Interviewer: What surface does this minibinder cover on its target, a DUF5919 domain-containing protein from Streptomycetaceae? Here are the sequences.

Target: MESPRKSGTVVSLHGRASYRPDLAELARNQLSAARTTKGLSHAEFAELLSTMLDWNVSPEALESWETTATPPGDVLVAAELMVRQSAPGLTEGEPRDALTQIVGDQFADLAGVYASRSEFQAKVSAADLLDEAKDIRMAGLSLNLLCQSYSEARLRQIIEEGATLQALFLKPYGHFIAEREREEGYPEGRLSALTAMNLTILQERVVERLSPEAVQRIAFGVYDEPIRFNITLIDGQLCVAQPYLPQTRGVDSPTFLVRKRRVAGGLYPTFDQIFTTLWERREVND

Starting binder: SKLEEIQKVLREFEKLFKLYLKTFDEVDEAGDDNAIEQMSQLVLIWQLAKIVHVEKIIKIINS

A model of the two together, with the target as the first chain:
């Protein structure tokens, strides 16, 4: 094993020796990359930023934000927007194609971006996602898509017909579900009670009503770790990912649709590994 | 107006970035065995959040 690898995670996003990520440094590098991609001096880029943001960005501030200081979030978005607006082919394509062209290879398999879970659900129902699925792997908090939005009768039907399901729930009454309750402003125990109810529904209304053969195709458990993503992986090809944002309820979180590419790289392998790692560390719920 | 809508999106992301920096620093300082994994996932979440905020602005511009 080469010495630079110090972490058990495979979610290194930079392709460098990234055994300790640095968010402020990434932000600085992205700002600098935006300027250099446009071929502009600090003075030229500061002028463009000042115009877009409608406040005075000095070249000295910009230099500092590229080297030692933490860039403001509005500057980062404005810089990204300028790069996207000048990218070739970003005029009249489908949003998916345009996004692929401007976000680069790391995000090239990003097939859809939705401002919220609600926006996604209005366009893609639980039935649209699961009715024809053959292999379903899900990890999240309470997995309401599976337990509340999707018909339990249909779930039994697809599993009887051969579909496989692996599901991970945030441990009810564990440490990190309580932390998430506080962060989202729920009363103590609210998310735990929902999650425990969903586990009971899955066990009693699905697992116990499956044929003995079909029972072997469903497995689920719990984990007690910081909640970062709601992940749904379908047929080794499609991922629906929903990050948990600070002080933001899950229904309001953005939703990302990822389609696995034949070429190496992209988001799909990252989410696949995040699920696999959690699955390996799960507490089994028989 | 479009300008007011864009300014709202910019302010939302600035607030979000400040919260992410705080959370990231807290995970880093705590130094748990899985800190590097958690920090890597926070970086990914931040990059995805930036993408969606840029997309929101593009939609406003093109509306």
């Amino acid at each position: 094993m080469e010495s630079p690898r110090k972490s058990g995670t495979v979610v290194s996003l930079h392709g460098r020796a990234s055994y300790r990520p640095d968010l402020a440094e990434l932000a600085r590098n992205q700002l600098s990359a935006a300027r250099t991609t446009k071929g502009l001096s600090h003075a030229e880029f500061a002028e463009l930023l000042s115009t877009m943001l409608d406040w005075n960005v000095s070249p000295e501030a910009l230099e500092s934000w590229e080297t030692t200081a933490t860039p403001p979030g509005d500057v980062l978005v404005a810089a990204e927007l300028m790069v996207r607006q000048s990218a070739p082919g970003l005029t009249e394509g489908e949003p998916r194609d345009a996004l692929t062209q401007i976000v680069g290879d790391q995000f090239a398999d990003l097939a859809g971006v939705y401002a919220s879970r609600s926006e996604f659900q209005a366009k893609v129902s639980a039935a649209d996602l699961l009715d024809e699925a053959k292999d379903i792997r899900m990890a999240g908090l309470s997995l309401n898509l599976l337990c509340q939005s999707y018909s339990e009768a249909r779930l039994r039907q697809i599993i009887e017909e051969g579909a496989t399901l692996q599901a991970l729930f945030l441990k009810p009454y564990g440490h990190f579900i309580a932390e998430r309750e506080r962060e989202e402003g729920y009363p103590e125990g609210r998310l735990s009670a929902l999650t425990a109810m969903n586990l009971t529904i899955l066990q009693e209304r699905v697992v116990e009503r499956l044929s003995p053969e079909a029972v072997q195709r469903i497995a689920f458990g719990v984990y007690d770790e910081p909640i970062r993503f709601n992940i749904t992986l379908i047929d080794g090809q499609l991922c629906v990912a929903q990050p948990y944002l600070p002080q933001t309820r899950g229904v309001d979180s953005p939703t990302f649709l990822v389609r696995k590419r034949r070429v190496a790289g992209g988001l799909y392998p990252t989410f696949d590994q995040i699920f696999t790692t959690l699955w390996e560390r799960r507490e089994v719920n028989d | 107006s479009k300008l007011e809508e864009i300014q709202k999106v910019l302010r939302e992301f600035e607030k979000l970035f400040k919260l992410y920096l705080k959370t990231f620093d807290e995970v880093d300082e705590a130094g748990d065995d899985n800190a590097i994994e958690q920090m890597s996932q926070l970086v990914l979440i931040w990059q995805l959040a930036k993408i969606v905020h840029v997309e929101k602005i593009i939609k406003i511009i093109n509306s």

Designer: The binder's 63 residues form two helices that lie across a broad, largely nonpolar surface with scattered charges. The first covers the target's L23, G73 and P246, while the second reaches its F107, F229 and L81. All structures and effects here come from a structure prediction model, so real binding may differ.

Interviewer: What does E to W at position 37 of the binder do?

Designer: Predicted binding is about the same. On the second helix, glutamate pairs with the target's R281 but sits near its negatively charged E225. Tryptophan trades both for contact with the target's I274, T277 and L278. Gains and losses may cancel, and the start remains the incumbent, our best design so far.

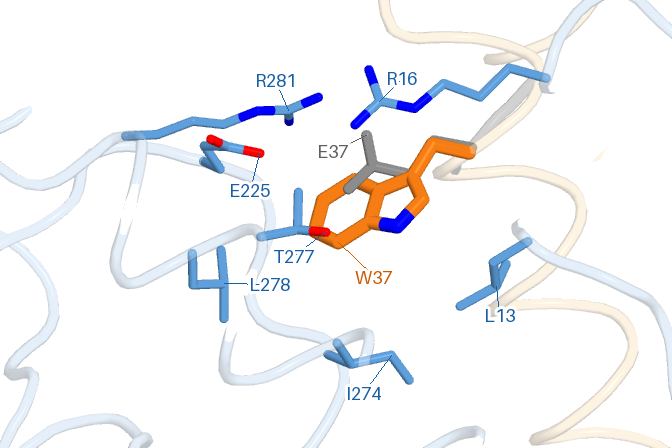
E to W at position 37, with the old side chain gray, the new one orange, and target residues including E225, I274 and R281 blue. Here and below, any dashes link polar atoms that lie close in one sampled model; the text counts only contacts that most of the models share.

Interviewer: And F to H at position 24?

Designer: There is no appreciable change in predicted binding, so the incumbent stays. This first-helix phenylalanine rests against the target's P21, D22 and L23. Histidine keeps the latter two contacts and hydrogen bonds to the backbone of P21, perhaps making up for its smaller, more polar ring.

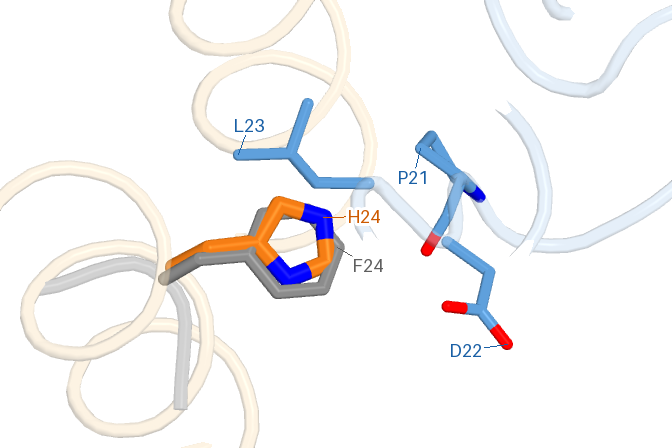
F to H at position 24, beside target residues P21, D22 and L23.

Interviewer: What about Y to I at position 20?

Designer: Predicted binding is far stronger, and this design becomes the incumbent. Tyrosine on the first helix touches L245 and P246 in a target loop. Isoleucine touches only P246, while the binder's L16 picks up L245. A compact, branched side chain may let the helix settle better against the loop, though the contacts alone don't explain so large a gain.

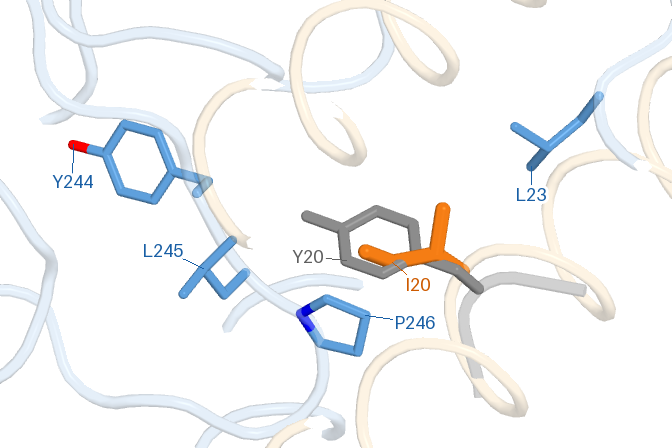
Y to I at position 20, with target residues Y244, L245 and P246.

Interviewer: With I20 in place, how does V to L at position 54 fare?

Designer: It leaves predicted binding roughly level and isn't kept. In the incumbent, this second-helix valine touches only the target's E80. Leucine also reaches V77 and L81, but the binder's E55 loses its salt bridge to the target's R84, possibly offsetting the added packing.

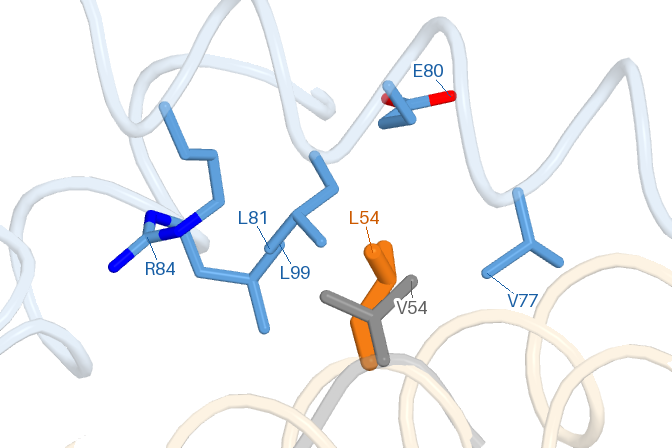
V to L at position 54, among target residues V77, E80, L81 and R84.

Interviewer: And L to Y at position 48?

Designer: That swap is predicted to weaken binding greatly, so leucine stays. From the second helix, leucine nestles against the target's F107 and F256. Tyrosine keeps F107, loses F256, meets L110 and V113, and hydrogen bonds to the backbone of A111. On the other helix, the binder's L16 and L19 lose contact with the target's P246, suggesting that the larger ring shifts how the binder sits.

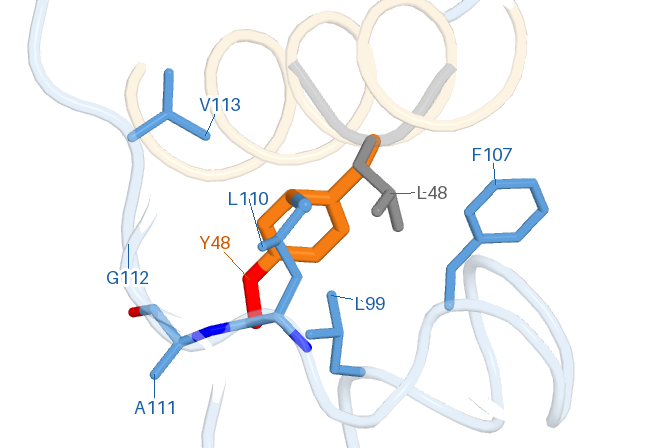
L to Y at position 48, with the old binder laid onto the new pose, near target residues F107, L110, A111 and V113.

Interviewer: What happens with V to R at position 54?

Designer: Predicted binding hardly moves, and the incumbent stands. Where valine simply touches the target's E80, arginine forms a salt bridge with it and reaches L81. It also approaches the target's R84, so repulsion may cancel the attraction.

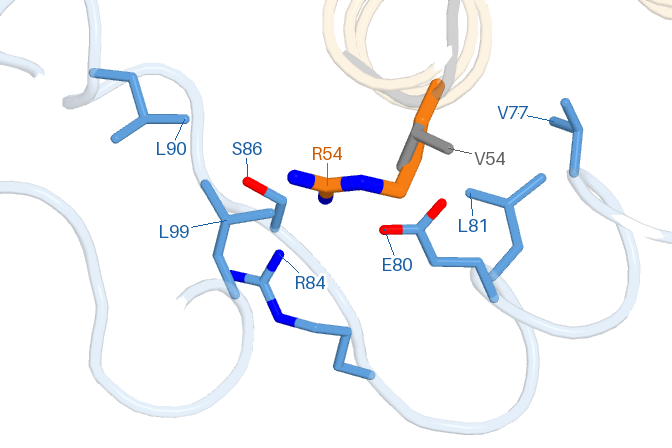
V to R at position 54, with target residues E80, L81 and R84.

Interviewer: How about D to E at position 28?

Designer: This design is predicted to bind about as strongly, so aspartate remains. Either acid forms a salt bridge from the first helix to the target's R20. The longer glutamate also lies against that arginine, with no evident benefit.

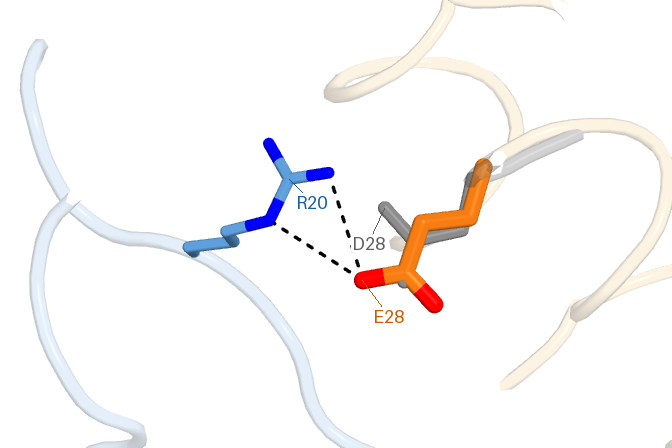
D to E at position 28, next to target residue R20.

Interviewer: And Q to D at position 38?

Designer: Predicted binding is essentially unchanged, and the swap is dropped. Glutamine on the second helix touches the target's P226 and hydrogen bonds to R228. Aspartate keeps P226 and makes a salt bridge with R228. The cost of stripping water from a charge may absorb any gain.

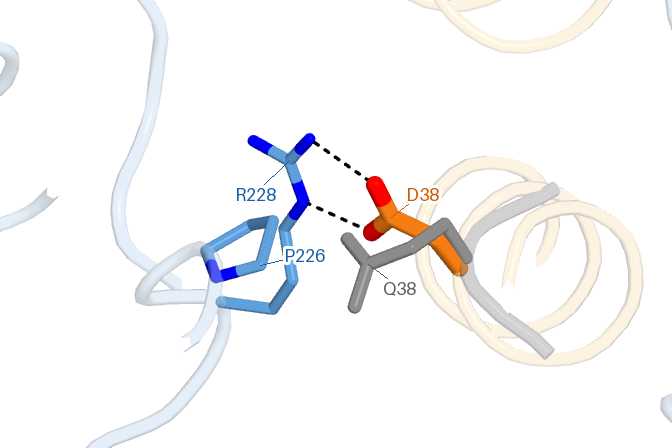
Q to D at position 38, beside target residues P226 and R228.

Interviewer: What does W to Y at position 46 do?

Designer: It is predicted to strengthen binding, and it joins I20 in a new incumbent. Tryptophan on the second helix lies against the target's L23, L26, A27 and Q30. Tyrosine gives up A27, gains L76 and hydrogen bonds to Q30. Nearby, the binder's K50 and V54 pick up the target's L76 and V77, respectively. A smaller ring with a hydroxyl tip seems to suit this nonpolar patch with its polar edge.

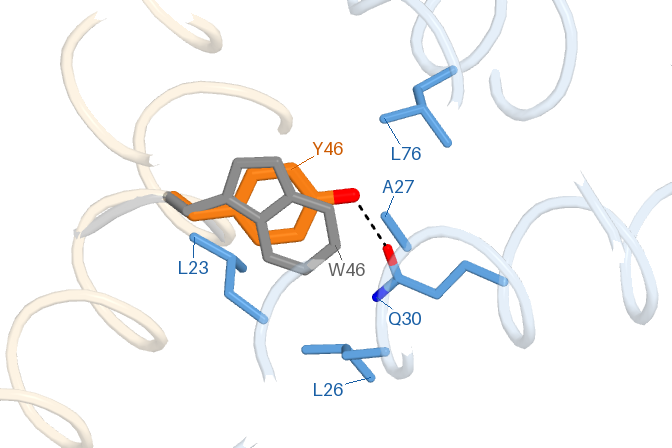
W to Y at position 46, among target residues L23, L26, A27, Q30 and L76.

Interviewer: On that incumbent, what about F to L at position 13?

Designer: Predicted binding is weaker, so phenylalanine stays. Its ring extends from the first helix over the target's G73 and V77, whereas leucine reaches only V77. Glycine has no side chain, and a broad ring probably covers the exposed helix surface better. The binder's Y46 also loses its packing against the target's Q30.

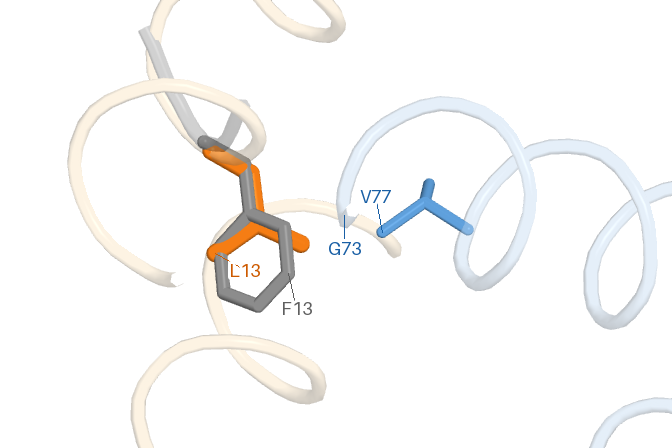
F to L at position 13, with target residues G73 and V77.

Interviewer: And L to F at position 42?

Designer: The swap makes little difference to predicted binding and isn't carried forward. Both side chains lean from the second helix onto the target's R228, and the ring finds no additional partner.

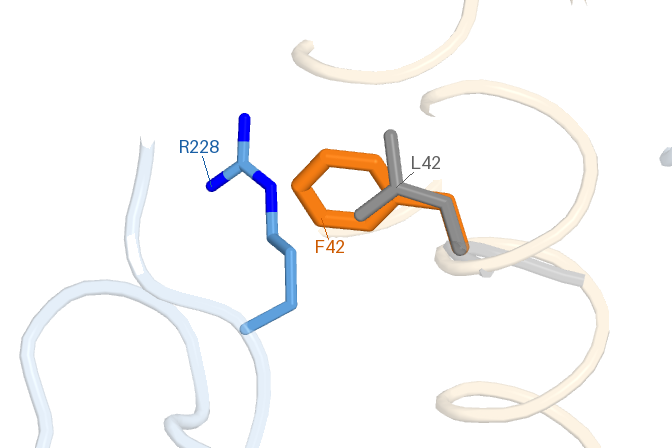
L to F at position 42, next to target residue R228.

Interviewer: How does L to N at position 19 fare?

Designer: Predicted binding holds steady, as does the incumbent. Leucine on the first helix touches the target's P246 and Q247, while asparagine keeps only Q247. The binder's L16 loses P246 too, so these particular contacts appear dispensable.

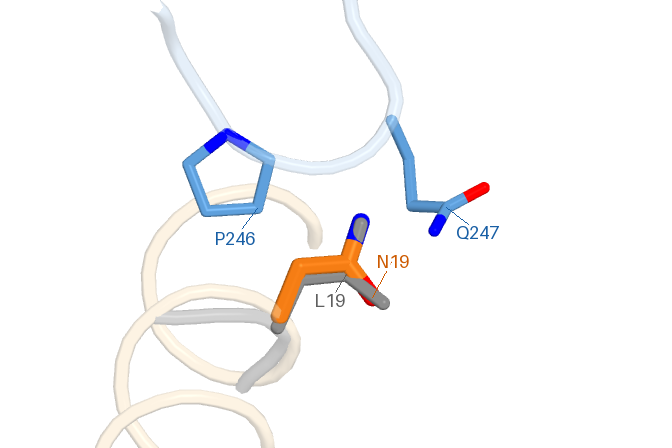
L to N at position 19, beside target residues P246 and Q247.

Interviewer: What about L to Y at position 48, now with the binder's Y46 present?

Designer: Predicted binding is again far weaker, and leucine is retained. Here it contacts the target's F107, F229 and F256, while tyrosine meets only F107 and L110. The binder's L16 and I20 also come away from the target's P246. In both backgrounds, this aromatic cluster seems to accommodate the bulkier, more polar residue poorly.

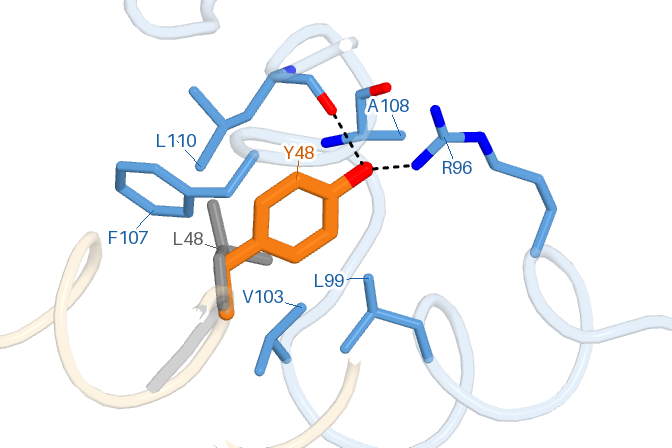
L to Y at position 48, with the old binder laid onto the new pose, near target residues V103, F107 and L110.

Interviewer: And M to L at position 39?

Designer: Predicted binding is much the same, so methionine stays. Either residue on the second helix rests against the target's R20 and P21, and leucine apparently supplies comparable nonpolar surface.

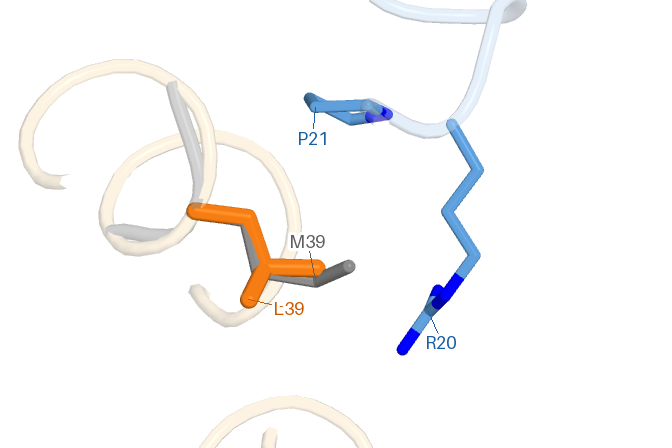
M to L at position 39, with target residues R20 and P21.

Interviewer: Which design ranks best overall?

Designer: The one combining Y to I at position 20 with W to Y at position 46. Its predicted binding is far stronger than the start's, and its interface is modelled with confidence.

Its sequence: SKLEEIQKVLREFEKLFKLILKTFDEVDEAGDDNAIEQMSQLVLIYQLAKIVHVEKIIKIINS

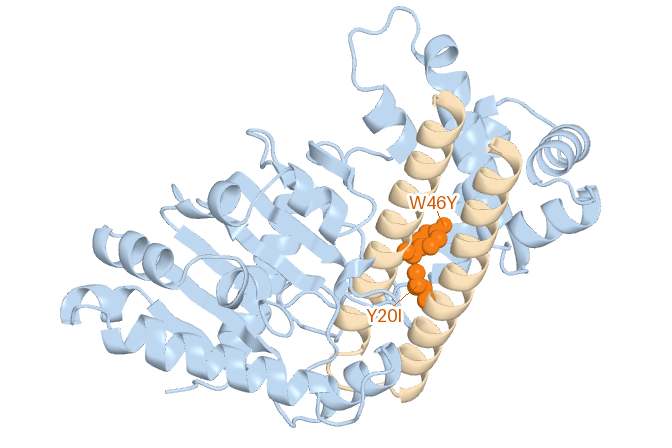
The whole final complex, with the target pale blue, the binder pale orange, and the changed side chains I20 and Y46 as orange spheres.

Interviewer: So what does this target want from a binder?

Designer: The predictions favor well-fitted, mostly nonpolar side chains on both helices. On the first, that means compact isoleucine at position 20 against the target's P246, and phenylalanine at 13 over its G73 and V77. On the second, they favor tyrosine at 46, hydrogen bonding to the target's Q30, and leucine at 48 among its F107, F229 and F256. The binder's F17, L44, I45 and I51 add modelled packing, though no swap tests them.

Binder positions 19, 24, 28, 37, 38, 39, 42 and 54 tolerate the alternatives tried, but extra contacts or new salt bridges there bring no clear predicted gain. The predictions argue against returning to the bulkier residues at 20 and 46, against trading the ring at 13 for leucine, and strongly against tyrosine at 48.